User: The target is a helicase-associated domain-containing protein from Streptomycetaceae, possibly just one domain of it.

Target: MVYCIEKLGRGSGAFERGVAALAQYKNRASSLTAPRSHVEHLEDRTEVKLGVFLSNTKSRRAKLTEDKLQALADLGLHWP

Starting nanobody: EVQLVESGGGLVQAGGSLRLSCVASGIPLSRGLLAWYRQPPGNERDWVATIVLSLEIYADSVKGRFTVSRDNAKNTLYLQMNSLEPEDTATYYCWDRTNNIWGQGTLVTVSS

Predicted structure:
Amino acid sequence: MVYCIEKLGRGSGAFERGVAALAQYKNRASSLTAPRSHVEHLEDRTEVKLGVFLSNTKSRRAKLTEDKLQALADLGLHWP
Amino acid sequence: EVQLVESGGGLVQAGGSLRLSCVASGIPLSRGLLAWYRQPPGNERDWVATIVLSLEIYADSVKGRFTVSRDNAKNTLYLQMNSLEPEDTATYYCWDRTNNIWGQGTLVTVSS
């Protein structure tokens, strides 16, 4: 499912976990580009499908609030 | 240009409470990807808590005892530590995950 629903979890925490996973990946890999199949493990043992998060967030960026867009931009993630 | 400064550490007896502060500059805390870590004497840094926008997540060892919060007007992240145990003795660090910047740390010593 690549549209209409945020698949990292409607309700609390899914976007935030995606952002945390992206930051963790960037710090380790020095890259914002991850394979679609990439899974990142957070400190609380949550698994985040980071490749899916990146693809879905790009597709749905028009629906993101400004603070969420800015959190991504602070990590260097920006789509023209 | 992100800078983090921790404070509030000290000596406290078991069962007591402390509140740590982490003052951030160079990034608005409302967008911050911040975490608390701690390093017990002679050990590796251990994760304590993470705050991302409105999400708070905690290590199992501190759940129910520690609470992270922030004051966006003061650009400050807090760690409220209750029911402290000697095992909580450590230097506590604030970490900006976005820029990979650590504070200098603040020492918490919990005596039995």

Advisor: All structures and binding outcomes here are predictions, with no measured affinities behind them.

User: Numbering each chain sequentially, the binder's Val52 in CDR2 touches the target's Glu16 and Val19, and its Thr98 in CDR3 touches Asp74 and Leu75. Does V52I+T98Y strengthen binding?

Advisor: No, predicted binding gets weaker, so the starting design remains the current lead. Both larger side chains keep the same partners, and the contacts don't explain the loss.

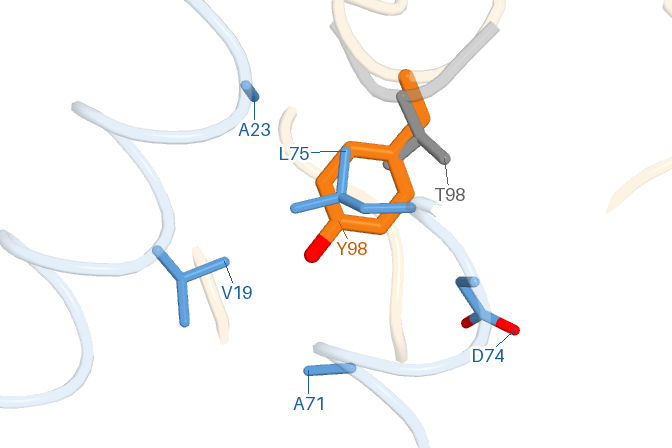
T98Y near Asp74 and Leu75, with the old side chain gray, the new one orange and target residues blue. These views use one predicted model apiece and draw its polar contacts as dashes; only those that persist from model to model count as bonds in the text.

User: Leu33 in CDR1 grazes the target's Ala23, and Ser54 hydrogen-bonds to its Glu16. Report the expected outcome of L33K+S54F.

Advisor: Binding is likely severely impaired. No reliable bound arrangement emerges. A buried charge or an oversized ring could be responsible.

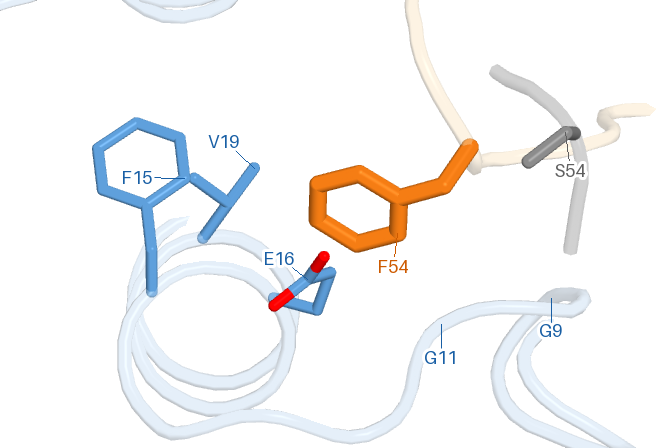
S54F beside the target's Phe15, Glu16 and Val19.

User: Would L33R alone, replacing that light contact with Ala23, make the binder better?

Advisor: Probably not; it looks far worse. Again the model cannot place the binder with confidence. The target's nearby Val19, Ala23 and Leu75 are nonpolar and presumably suit a long, charged side chain poorly.

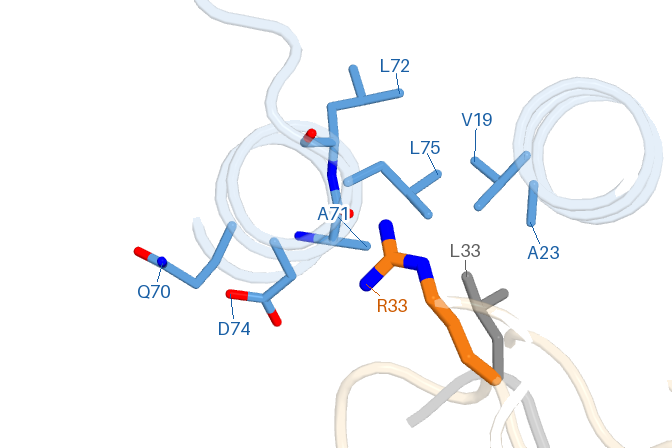
L33R overlaid on the earlier pose, near the target's Val19, Ala23 and Leu75.

User: Arg97 hydrogen-bonds to the target's Gln24, makes a backbone hydrogen bond with Asn27 and forms a salt bridge with Glu43. Leu33 still skims Ala23. What's L33I+R97E likely to do to binding?

Advisor: Likely enhance it, and this becomes the current lead. Ile33 rests against Val19, Ala20 and Leu75. Glu97 gives up Gln24 and Glu43 but keeps the backbone bond and touches Ala23, while the binder's Asn100 reaches Asn27. Better nonpolar packing may help, though neither replacement can take sole credit.

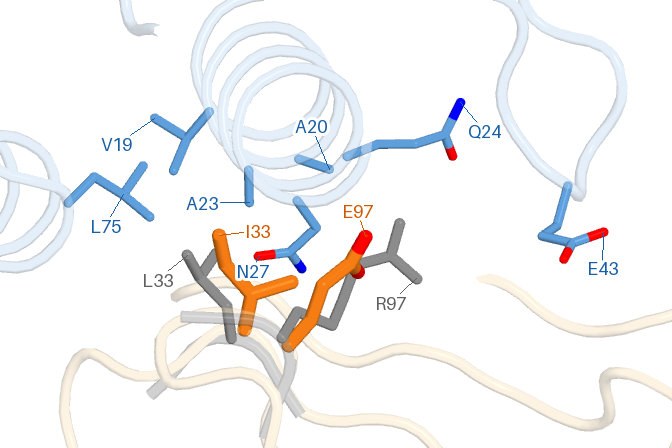
L33I+R97E among the target's Val19, Ala20, Ala23, Asn27 and Leu75.

User: Glu97 now has Ala23 and the backbone bond with Asn27. How does E97K compare with the current lead in affinity?

Advisor: It is predicted to match it closely, so Glu97 stays. Lys97 keeps the backbone bond and trades Ala23 for a salt bridge with the target's Glu43. Charge alone apparently doesn't decide this position.

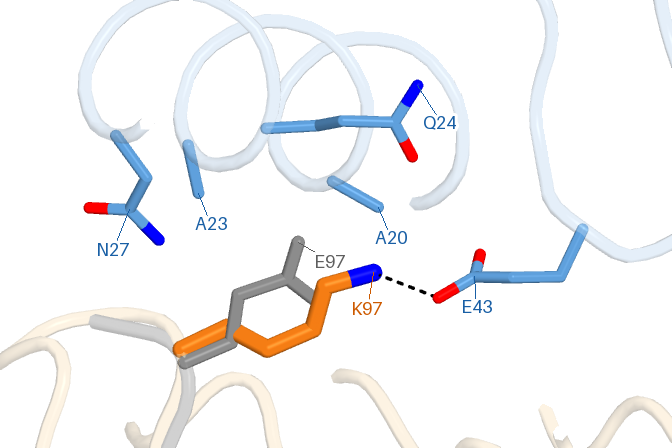
E97K near the target's Ala23, Asn27 and Glu43.

User: Arg31 touches the target's Gln70 and forms a salt bridge with Asp74, while Glu97 meets Ala23 and Asn27. Does R31H+E97R strengthen binding?

Advisor: No, modelled binding gets much weaker, and the pair is dropped. His31 touches Asp67 and Gln70 without the bridge. Arg97 pairs with Glu43 but loses Ala23 and Asn27, and the binder's Asn100 also leaves Asn27. Releasing Asn27 may be costly, though the two effects aren't separated.

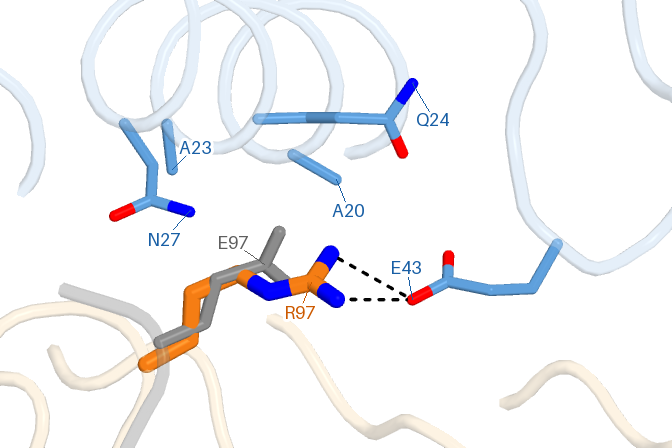
E97R near the target's Ala23, Asn27 and Glu43.

User: From those same contacts of Arg31 and Glu97, report the expected outcome of R31S+E97D.

Advisor: Binding is likely impaired relative to the current lead. Ser31 touches the target's Gln70 and Ala71 and hydrogen-bonds to Asp74. Asp97 adds a hydrogen bond to Asn27, and the binder's Leu53 reaches Asp67. These gains may not repay the lost salt bridge, but either replacement could be responsible.

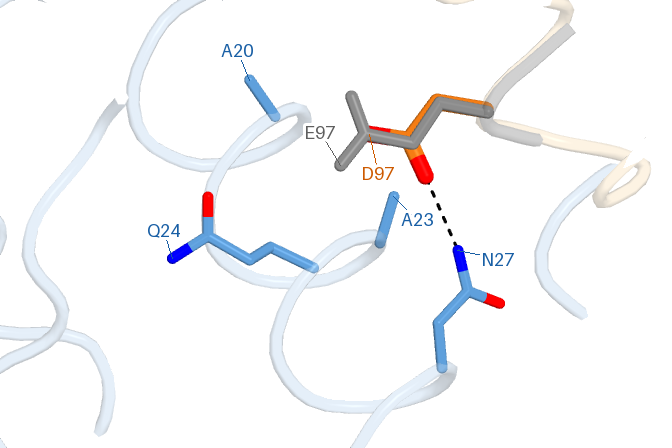
E97D, from R31S+E97D, beside the target's Ala23 and Asn27.

User: Would E97D alone, shortening the residue that meets Ala23 and Asn27, make the binder better?

Advisor: Probably not; it looks worse, so Glu97 remains. Asp97 keeps both contacts and adds the hydrogen bond to Asn27, so lost contacts don't explain it. Perhaps the shorter side chain holds its charge too near the target's helix.

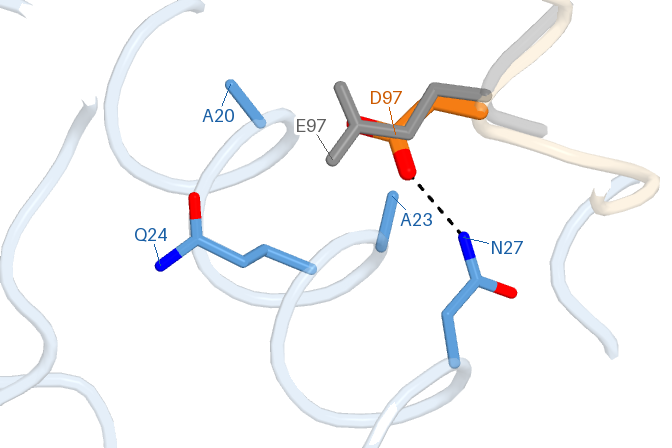
E97D alone, with the target's Ala20, Ala23, Gln24 and Asn27.

User: Leu53 lies against the target's Phe15 and Glu16, and Thr98 against Asp74 and Leu75. What's L53V+T98R likely to do to binding?

Advisor: Likely diminish it sharply. Arg98 keeps its partners and adds a salt bridge with Asp74, and Glu97 gains a hydrogen bond to the backbone of the target's Gln24. But Val53 no longer reaches Phe15. Lost hydrophobic contact or crowding at 98 could outweigh the gains.

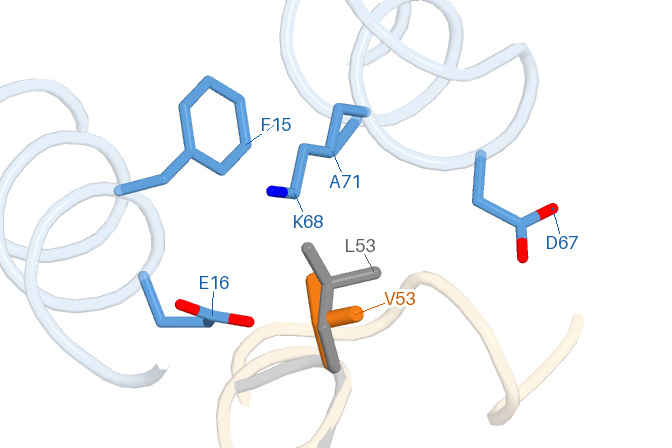
L53V near the target's Phe15 and Glu16.

User: Leu53 has Phe15 and Glu16, and Ser54 now only brushes Glu16. How does L53T+S54Y compare with the current lead?

Advisor: It is predicted to fall far short, with no dependable pose. Threonine may be too short and polar for the target's Phe15, or tyrosine too bulky at 54.

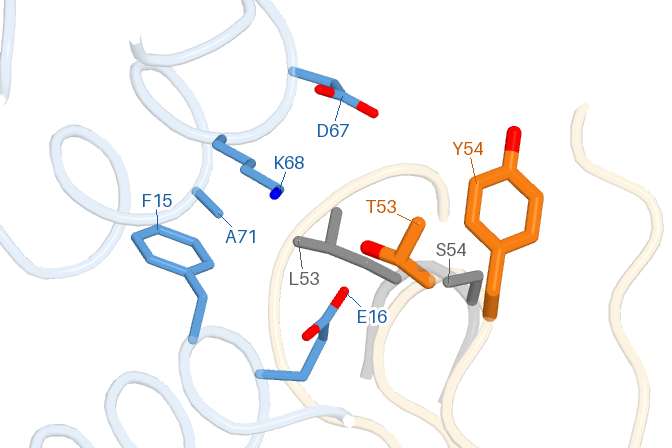
L53T+S54Y overlaid on the earlier pose, beside the target's Phe15 and Glu16.

User: Ile57 touches the target's Asp44, and Glu97 its Ala23 and Asn27. Does I57E+E97N strengthen binding?

Advisor: No, computed binding gets much weaker. Glu57 forms a salt bridge with the target's Arg17 but sits near the like charge of Asp44, so repulsion is plausible. Asn97 makes the same contacts as Asp97 did and may share its drawback.

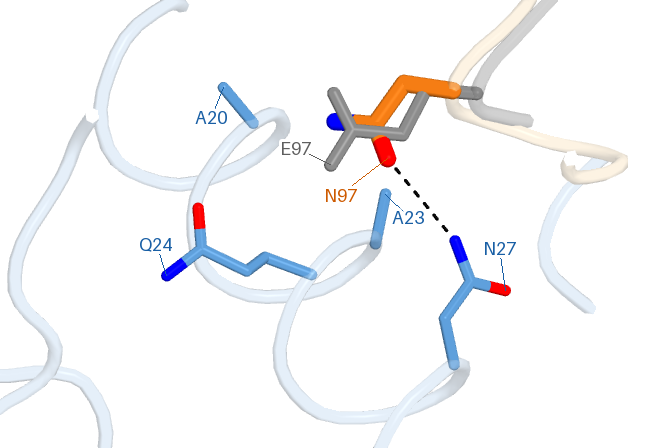
E97N beside the target's Ala23 and Asn27.

User: Ile33 contacts the target's Val19, Ala20 and Leu75. Report the expected outcome of I33V.

Advisor: Binding is likely improved, making this the current lead. Val33 keeps Val19 and Ala20 and exchanges Leu75 for Ala23. The binder's Arg31 gains Ala71, and its Leu53 gains Asp67. A smaller branched side chain probably lets the surfaces settle together more snugly.

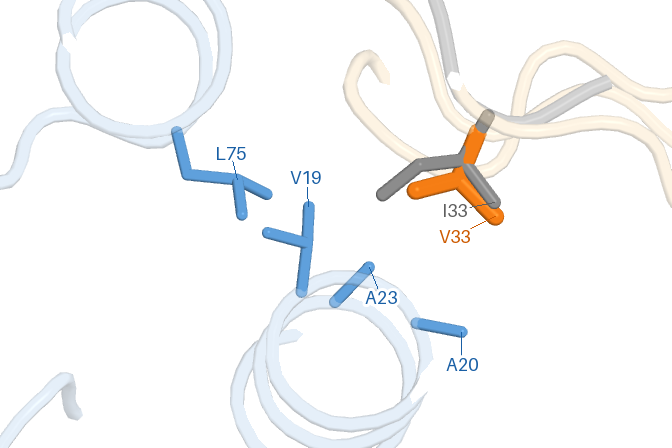
I33V among the target's Val19, Ala20, Ala23 and Leu75.

User: Arg31 now touches the target's Asp67, Gln70 and Ala71, and Ile57 still touches Asp44. Would R31H+I57M make the binder better?

Advisor: Probably, yes, and both are carried forward. His31 and Met57 keep those partners, and the binder's Leu55 gains the target's Gly13. Arg31 had already lost its salt bridge, which may make histidine easier to accept than before. The contacts don't show which replacement helps.

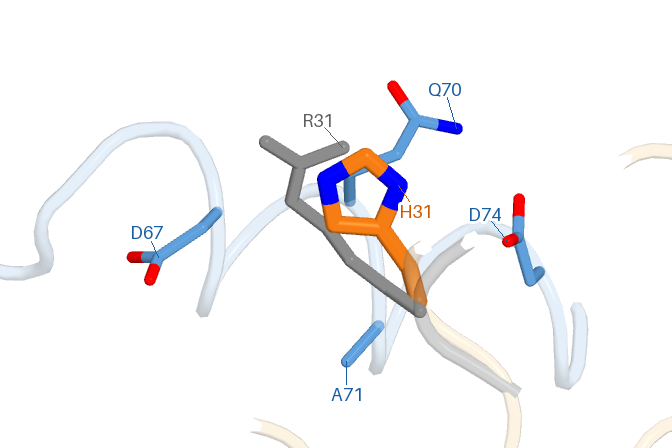
R31H near the target's Asp67, Gln70 and Ala71.

User: Val52 meets the target's Glu16 and Val19, and Leu53 its Phe15, Glu16, Asp67 and Lys68. What's V52W+L53F likely to do to binding?

Advisor: Likely diminish it greatly. No convincing complex forms, perhaps because two aromatic rings overfill the space against the target's helix.

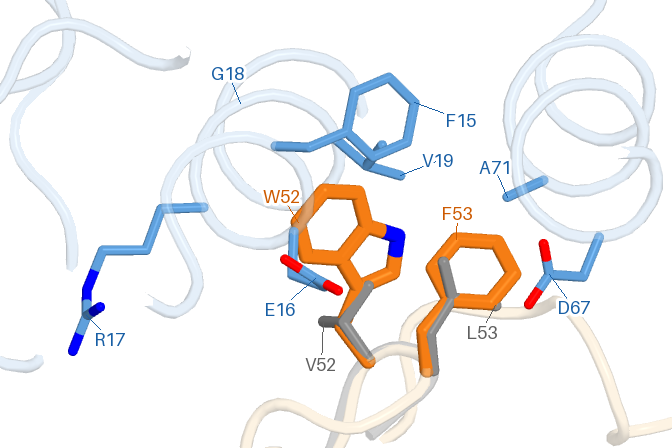
V52W+L53F overlaid on the earlier pose, near the target's Phe15, Glu16 and Val19.

User: Glu97 still meets Ala23 and Asn27, and Thr98 meets Asp74 and Leu75. How does E97K+T98I compare with the current lead?

Advisor: It is expected to fall far short. Lys97 again trades Ala23 for the target's Glu43, and Ile98 keeps threonine's partners. E97K was neutral in an earlier round, so suspicion falls on Ile98, perhaps through added bulk or the missing hydroxyl.

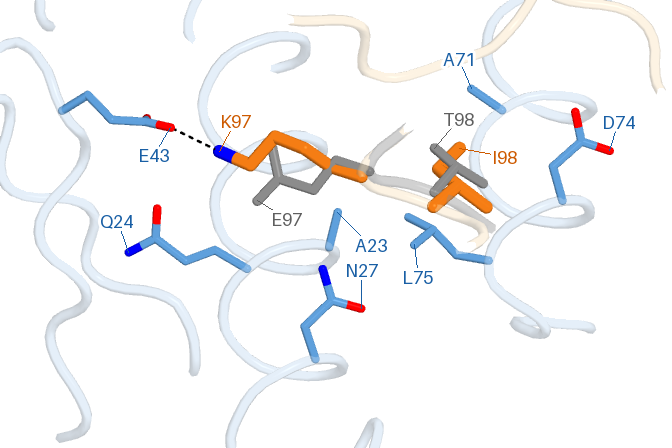
E97K+T98I with the target's Asn27, Glu43, Asp74 and Leu75.

User: Thr98 rests on the target's Asp74 and Leu75, and Asn100 on its Asn27. Does T98K+N100Q strengthen binding?

Advisor: No, predicted binding gets much weaker, so the current lead stands. Lys98 forms a salt bridge with Asp74 but loses Leu75, and Gln100 hydrogen-bonds to Asn27. The binder's His31 and Gly32 gain backbone hydrogen bonds with Asp74, and Leu53 takes over Ala71 from His31. Val33 loses Ala20 and Ala23, suggesting a shift that sacrifices nonpolar packing.

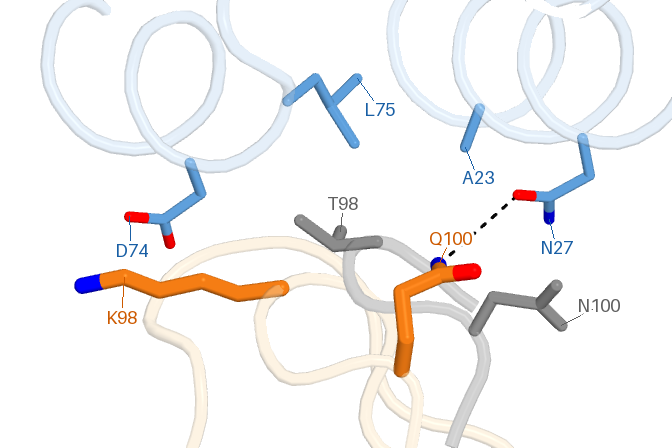
T98K+N100Q near the target's Asn27, Asp74 and Leu75.

User: Which design is best overall, and what does this target want?

Advisor: The best carries R31H+L33V+I57M+R97E. It is predicted to bind far better than the start, with a confidently modelled interface.

Final design: EVQLVESGGGLVQAGGSLRLSCVASGIPLSHGVLAWYRQPPGNERDWVATIVLSLEMYADSVKGRFTVSRDNAKNTLYLQMNSLEPEDTATYYCWDETNNIWGQGTLVTVSS

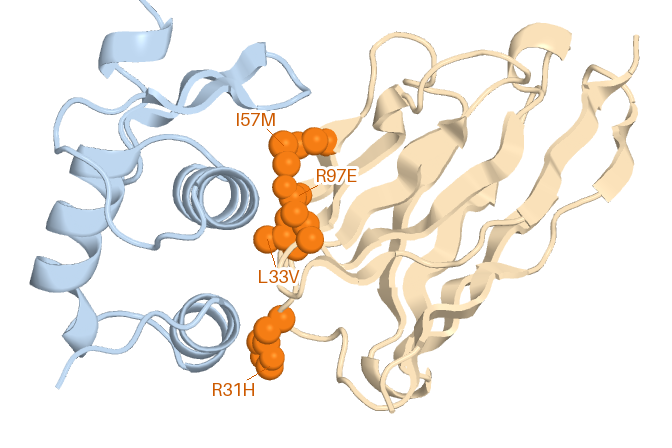
The final complex, with the target pale blue, the binder pale orange and side chains that differ from the start as orange spheres.

The predictions favor a small, branched, nonpolar residue at binder position 33, ideally valine, against the target's Val19, Ala20 and Ala23. They favor keeping Val52 and Leu53 against the stretch from Phe15 to Val19, a small residue at 54, and Thr98 against Asp74 and Leu75, though replacements at these positions all came in pairs.

At 97, glutamate or lysine with a backbone bond to the target's Asn27 fares better than aspartate, and Asn100 adds a second contact there. His31, facing Asp67, Gln70 and Ala71, and uncharged Met57, facing Asp44, are favored together. The binder's unchanged Tyr37, Trp47 and Asp60 hold the target's Glu43 to Arg45, and its Leu55 covers Gly13, Glu16 and Arg17.

The predictions disfavor a long positive side chain at 33 and, less certainly, aromatic rings at 52 to 54, an acid at 57 and anything larger at 98. New salt bridges and hydrogen bonds repeatedly bring no predicted gain, so close fit appears to matter more.